Researcher: The starting design is a 94-residue minibinder: SGIQARALRKVAEEAGDDPPALSFAIFVGFKAYKNLREFANDPDPEDREEFEAVGEITEDLLDRYEEQAEKRGDEYKQDLAKDHKEFFEEMQAQ

Its target is a MarR family winged helix-turn-helix transcriptional regulator from Angelakisella massiliensis: MDTQALTKEMMGTFPLLFKLVFQPCGCDTPLPTTQMQALLLLSLQGPMNMTQLASRLMISKQQLTKIAEALVEKELIERVGHTANRRVIFLSLTAQGHHFLQHQLDQKAASLSAFLALLSEEEQKTILEAFQILQSTLKRMNTTTEF

Modelled complex:
Amino acid sequence: MDTQALTKEMMGTFPLLFKLVFQPCGCDTPLPTTQMQALLLLSLQGPMNMTQLASRLMISKQQLTKIAEALVEKELIERVGHTANRRVIFLSLTAQGHHFLQHQLDQKAASLSAFLALLSEEEQKTILEAFQILQSTLKRMNTTTEF
Amino acid sequence: SGIQARALRKVAEEAGDDPPALSFAIFVGFKAYKNLREFANDPDPEDREEFEAVGEITEDLLDRYEEQAEKRGDEYKQDLAKDHKEFFEEMQAQ
Repeated sequence: MDTQALTKEMMGTFPLLFKLVFQPCGCDTPLPTTQMQALLLLSLQGPMNMTQLASRLMISKQQLTKIAEALVEKELIERVGHTANRRVIFLSLTAQGHHFLQHQLDQKAASLSAFLALLSEEEQKTILEAFQILQSTLKRMNTTTEF
Repeated sequence: SGIQARALRKVAEEAGDDPPALSFAIFVGFKAYKNLREFANDPDPEDREEFEAVGEITEDLLDRYEEQAEKRGDEYKQDLAKDHKEFFEEMQAQ
């Protein structure tokens, strides 16, 4: 398998997957997209400070401040101080934030699940293994770059 | 700032006229537009300008992809180009 051929197939596939998962009309999104992504990152990776979260969302710290204020007002996240260092503030999901995120993920999975159900069991297994490899590789890259 | 707009510009420039690379750039544009939509009416002009820039770059990429599909006579990609444009137009209408 040529790496260039795999790369081209992946590049061509990404917008198709995006459209399958993120329908522009008829999709109920009670939160703006970056606010949802912030909840997802905090759920998957645990509490993190403002700089870490802004970097992972690819937004400025000023933009993140606006998003964090909105999410705190909605009681979906909270600011947690470090007892030894009052200047270290972490953002963390509340219980309400965890429940909200799970409910939203359940609602958004329908079209992807319907698509995947069209595949054979063997095809589903192959795709699962491919995504597990990608997740593992991406996690190693994030761990290496965080120092 | 302008982090997502700058990243999108770089990917758009590197894509040249290559349809797979243009497809990936379009995906990056769709994501950036959706991510930044909440800043469309933000009081901060820098945030509004970043959102507007992402929209403009994405439209240009869609036009470039359509042009390349036409040049190659690729009917599948021509249909995709129309579908991508319609999808983005619906995003912009929200």

How does the binder sit?

Modeller: Its second helix lays Phe24, Phe27 and Phe30 along the target's Met11, Phe14, Pro15 and Phe18, with its fourth helix alongside. The loop after helix 2 reaches the target's Gln35, Gln63, Lys66 and Ile67. All structures and outcomes here are computed, not measured. Each design is compared with the template, the best design so far.

Researcher: Take Q4Y with H84A. Binder Gln4, in helix 1, hydrogen-bonds to the target backbone at Leu57 and Met58. Binder His84, in helix 4, contacts target Pro15 and Lys19.

Modeller: Predicted binding is greatly reduced, and no reliable pose emerges. Lost hydrogen bonds may matter, but the two effects cannot be separated.

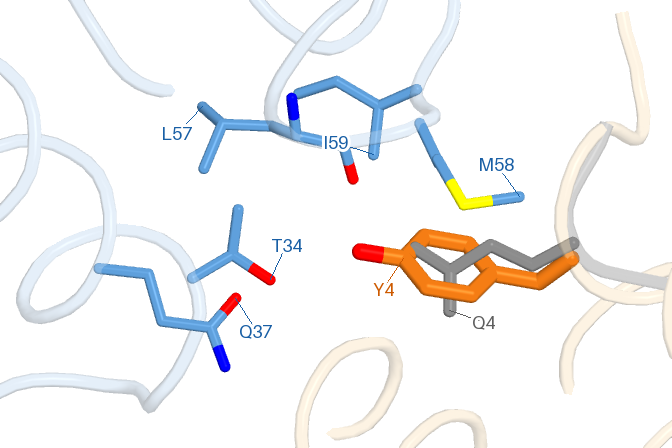
Q4Y overlaid on the earlier pose near target Leu57 and Met58, with the old side chain gray, the new one orange and target residues blue. The close-ups each come from a single predicted structure, whose polar contacts are dashed; only those that persist from model to model count as bonds in the text.

Researcher: What about S23N with Q94T? Binder Ser23, in helix 2, touches target Pro15, and the binder's terminal Gln94 touches target Pro24.

Modeller: This comes out far behind in the prediction. The binder's placement is uncertain, so contacts offer no explanation.

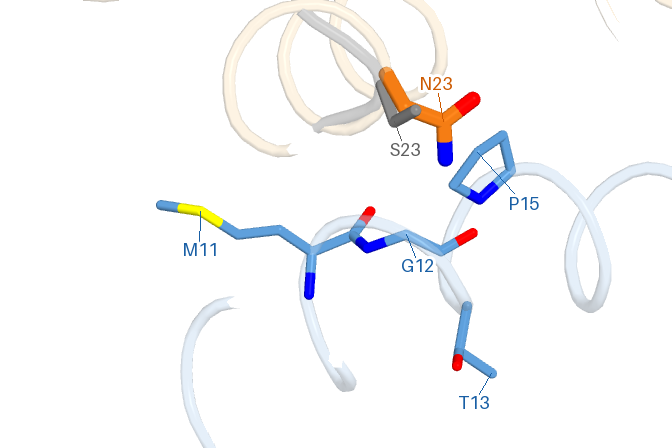
S23N overlaid on the earlier pose near target Gly12 and Pro15.

Researcher: And Q4R with E38Q? Binder Gln4 holds the target backbone, while loop residue Glu38 lies against target Pro32 and Ile67 and hydrogen-bonds to target Gln35.

Modeller: The pair is predicted to be very harmful, leaving no dependable pose. Both substitutions make the binder more positive, and either could upset a hydrogen bond.

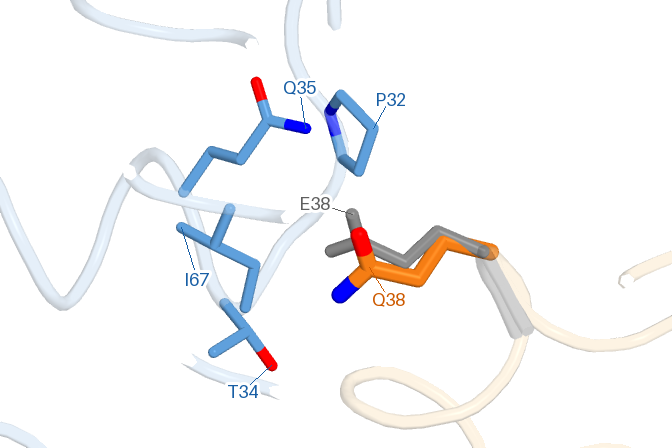
E38Q overlaid on the earlier pose near target Pro32, Gln35 and Ile67.

Researcher: How about L36Y with Q94F? Binder Leu36, in helix 2, grazes target Gln63, and binder Gln94 rests on target Pro24.

Modeller: Predicted binding is sharply reduced, with no trustworthy placement. One or both rings may be too bulky.

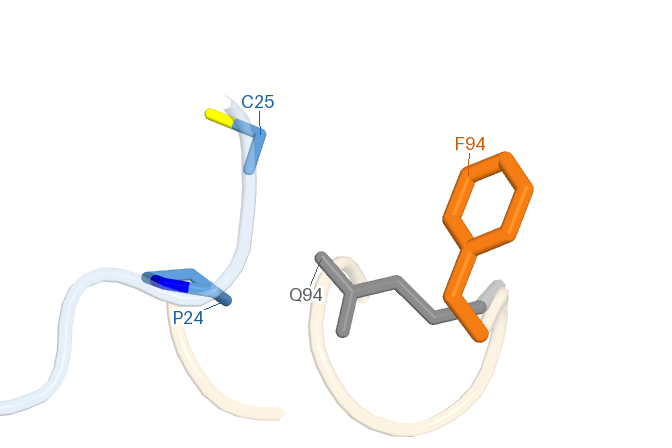
Q94F overlaid on the earlier pose near target Pro24 and Cys25.

Researcher: What does K31M do? Binder Lys31, in helix 2, lies against target Phe18.

Modeller: Predicted binding is improved, and this becomes the template. Met31 keeps that contact, and an uncharged, hydrophobic chain probably suits the ring better. Elsewhere, binder Asp44 gains a hydrogen bond to target Gln62, while some packing early in helix 2 is lost.

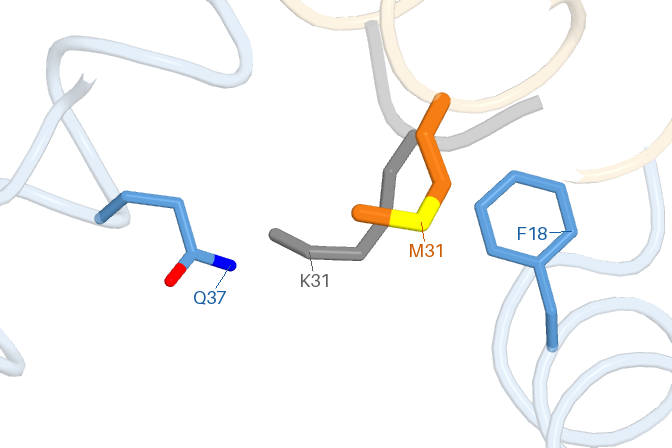
K31M beside target Phe18 and Gln37.

Researcher: And L36F, at the leucine that grazes target Gln63?

Modeller: It falls far behind in the prediction. Phe36 presses against target Ile59 and Gln63, but binder Gln4 loses its hydrogen bond to target Leu57. As with tyrosine, the extra bulk may disturb the surrounding fit.

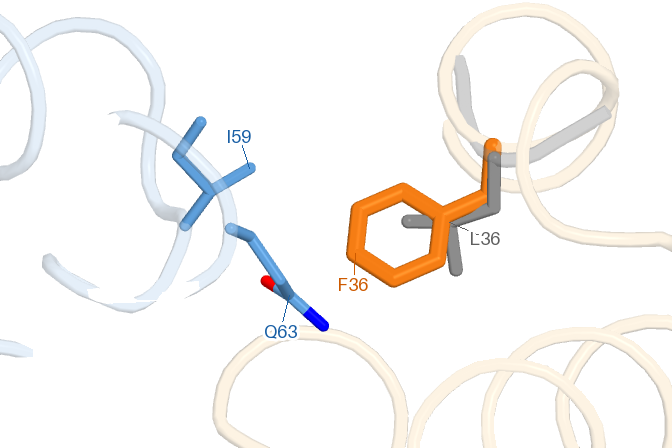
L36F beside target Ile59 and Gln63.

Researcher: Consider K34A with Y76L. Binder Lys34, in helix 2, touches target Phe22 and Thr33. Binder Tyr76, in helix 4, has no lasting target contact.

Modeller: The pair comes out ahead in the prediction and joins the template. Ala34 touches only target Thr33, Leu76 stays off the interface, and binder Pro20 and Phe24 regain packing. A small side chain at 34 may let the helix settle, though either substitution could be responsible.

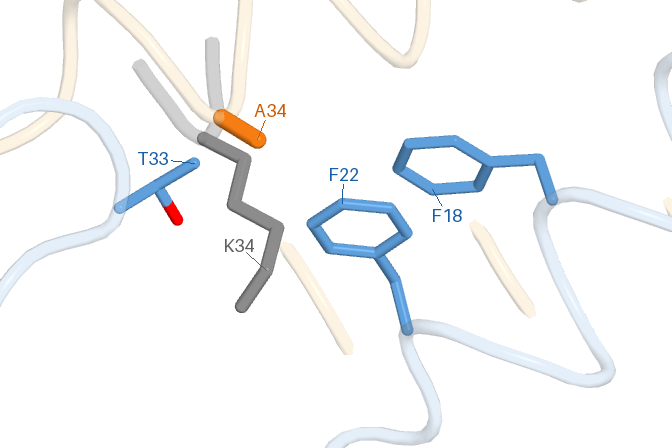
K34A beside target Phe18, Phe22 and Thr33.

Researcher: What of E38Q with F39Y? In the binder's loop, Glu38 hydrogen-bonds to target Gln35, and Phe39 rests on target Gln63, Lys66 and Ile67.

Modeller: Predicted binding is reduced. Gln38 keeps only target Pro32, and Tyr39 keeps only target Gln63, adding a hydrogen bond to its backbone. That bond apparently fails to repay the contacts lost.

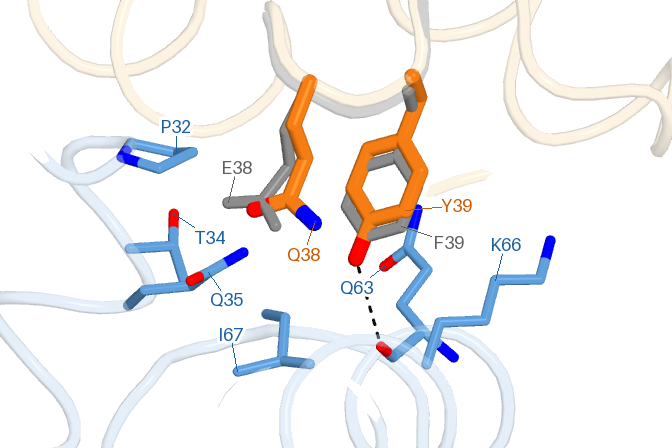
E38Q and F39Y among target Pro32, Gln35, Gln63 and Ile67.

Researcher: And S23K with N35T? Binder Ser23 touches target Pro15. Binder Asn35, in helix 2, has a backbone hydrogen bond with target Thr34 and also bonds to target Gln37.

Modeller: Predicted binding is essentially unchanged, so the template stays. Lys23 makes no lasting contact, and Thr35 keeps only the backbone bond. The lost contacts may be dispensable, or offset by a new bond from binder Glu38 to target Thr34.

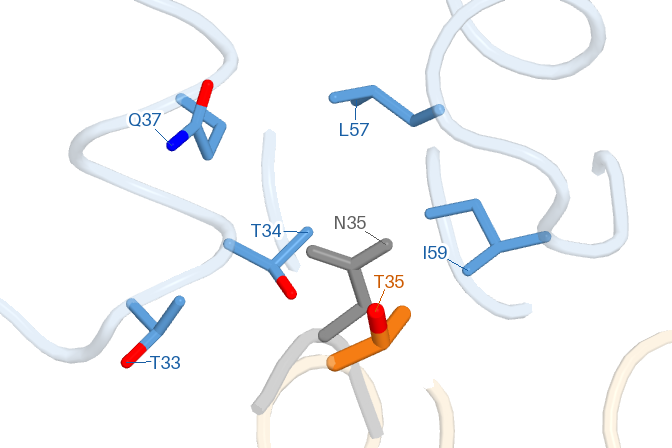
N35T beside target Thr34 and Gln37.

Researcher: What about E38Q with E90D? Binder Glu38 contacts target Pro32, Gln35 and Ile67, while binder Glu90, in helix 4, now has no stable target partner.

Modeller: This is predicted to be harmful. Gln38 keeps the packing but loses the hydrogen bond to target Gln35, and Asp90 stays unengaged. Charged glutamate is plausibly the better acceptor, though E90D may contribute.

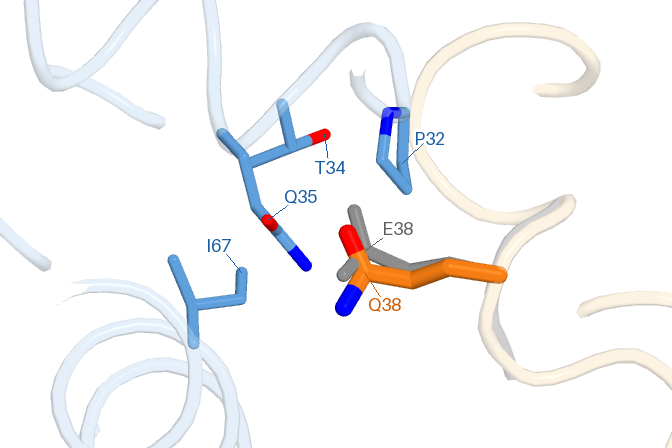
E38Q beside target Pro32, Gln35 and Ile67.

Researcher: How does F87N fare? Binder Phe87, in helix 4, lies against target Phe18 and Lys19.

Modeller: Predicted binding is greatly reduced. Asn87 holds neither contact, and binder Pro20, Phe24 and His84 lose packing too. A short polar side chain probably cannot cover this hydrophobic surface as the ring does.

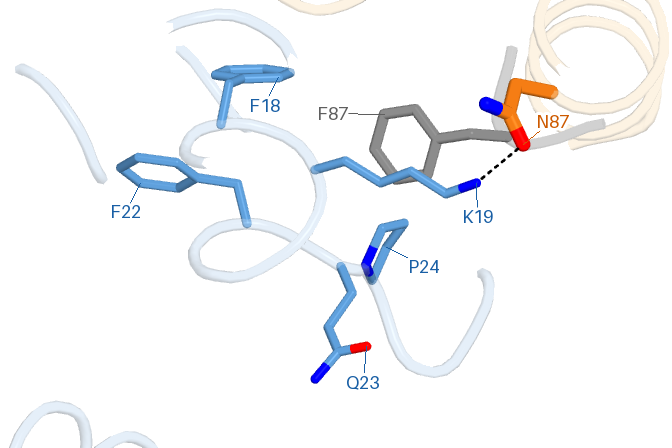
F87N near target Phe18, Lys19 and Phe22.

Researcher: And M31A with H84S? Binder Met31 now touches target Phe18 and Phe22, and binder His84 touches target Pro15 and Leu16.

Modeller: The prediction puts this far behind. Ala31 only brushes target Phe18, and Ser84 has no lasting contact. Both seem too short to fill the space, though their shares of the loss are unknown.

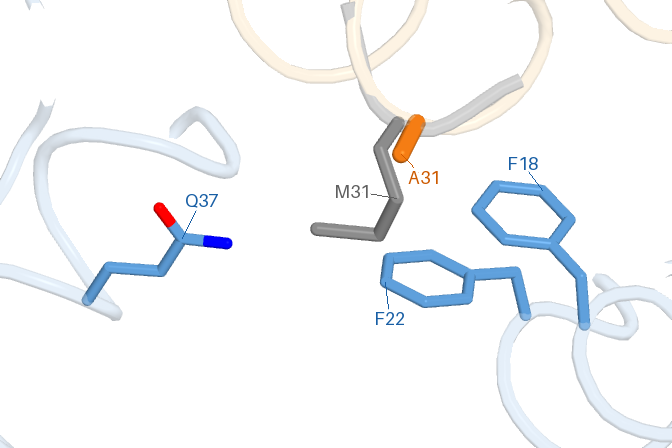
M31A near target Phe18 and Phe22.

Researcher: What about R37K with I57M? Neither binder Arg37, in helix 2, nor Ile57, in helix 3, consistently touches the target.

Modeller: Together they are predicted to be helpful, and both enter the template. Neither new residue engages the target steadily, so the contacts do not explain the gain.

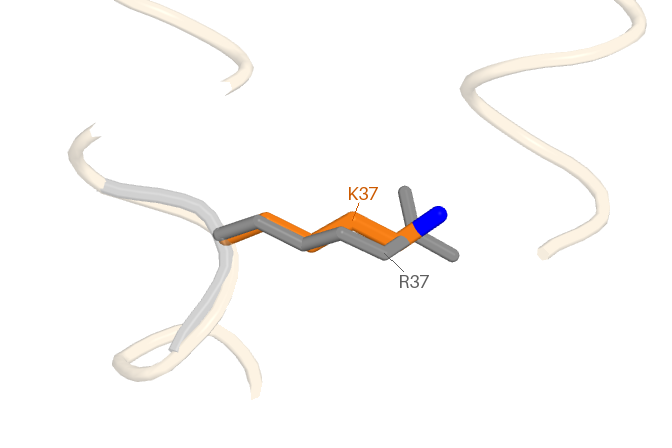
R37K, with no target residue close enough to draw.

Researcher: Take M31K with A34M. Binder Met31 rests on target Phe18 and Phe22, and binder Ala34 on target Thr33.

Modeller: Predicted binding is much reduced. Lys31 scarcely reaches target Phe18, while binder Met34 now touches that ring as well as target Thr33. This fits a preference for a hydrophobic residue at 31 and a small one at 34, without separating them.

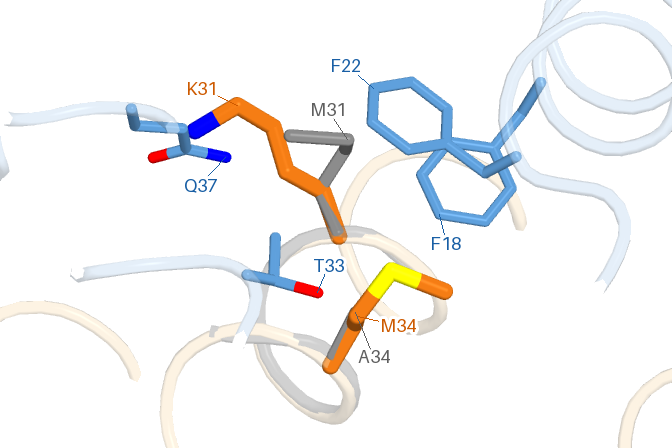
A34M and M31K near target Phe18, Phe22 and Thr33.

Researcher: And S23T with E38Q? Binder Ser23 now touches target Gly12 and Pro15, and binder Glu38 still bonds to target Gln35.

Modeller: The combination is predicted to be very harmful. Thr23 loses its contacts, Gln38 loses that bond, and binder Pro20 and Phe24 lose packing. Branched threonine may fit poorly here, compounding the missing bond.

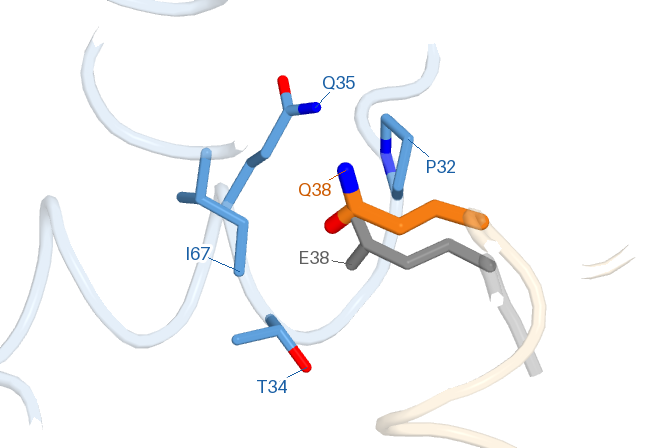
E38Q near target Pro32, Thr34, Gln35 and Ile67.

Researcher: What of F30W with M91Q? Binder Phe30, in helix 2, and Met91, in helix 4, both touch target Phe18.

Modeller: This comes out behind in the prediction. Trp30 spreads across target Pro15, Phe18 and Lys19, while binder Gln91 only skims target Phe18. The larger ring may displace neighbouring contacts, or polar glutamine may suit the patch poorly.

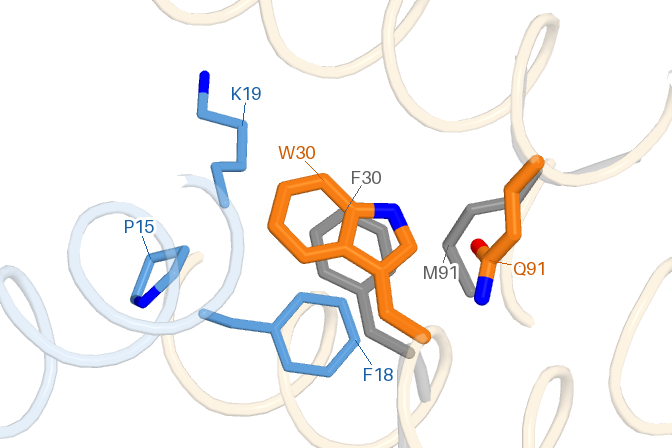
F30W and M91Q near target Pro15, Phe18 and Lys19.

Researcher: Which design is best overall?

Modeller: The one carrying K31M, K34A, R37K, I57M and Y76L. Its predicted binding is greatly improved over the start, with a confidently modelled interface: SGIQARALRKVAEEAGDDPPALSFAIFVGFMAYANLKEFANDPDPEDREEFEAVGEMTEDLLDRYEEQAEKRGDELKQDLAKDHKEFFEEMQAQ

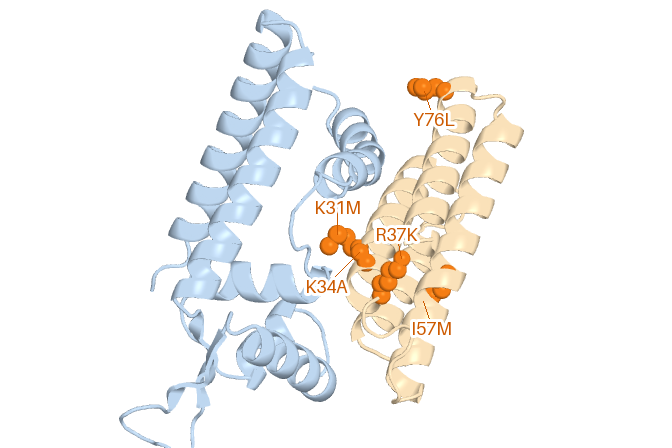
The final complex, with the target pale blue, the binder pale orange and side chains that differ from the start as orange spheres.

Researcher: What does this target want from a binder?

Modeller: The predictions favor hydrophobic cover around the target's Phe18. The clearest evidence is for binder Met31 and Phe87, each supported by a lone substitution. Binder Phe24, Phe27, Phe30, His84 and Met91 extend that surface, with a small Ala34 nearby.

In the binder's loop, they favor Glu38 bonding to target Gln35: every design with E38Q falls behind, although it never appears alone. Binder Phe39 supplies packing, while the acidic Asp42, Asp44 and Asp47, none of them varied, pair with target Lys66.

They disfavor aromatic bulk at binder position 36, lysine at 31 and a short polar residue at 87. Paired substitutions also suggest keeping Gln4 and His84. An added contact can accompany worse predicted binding, so preserving the existing fit appears to come first.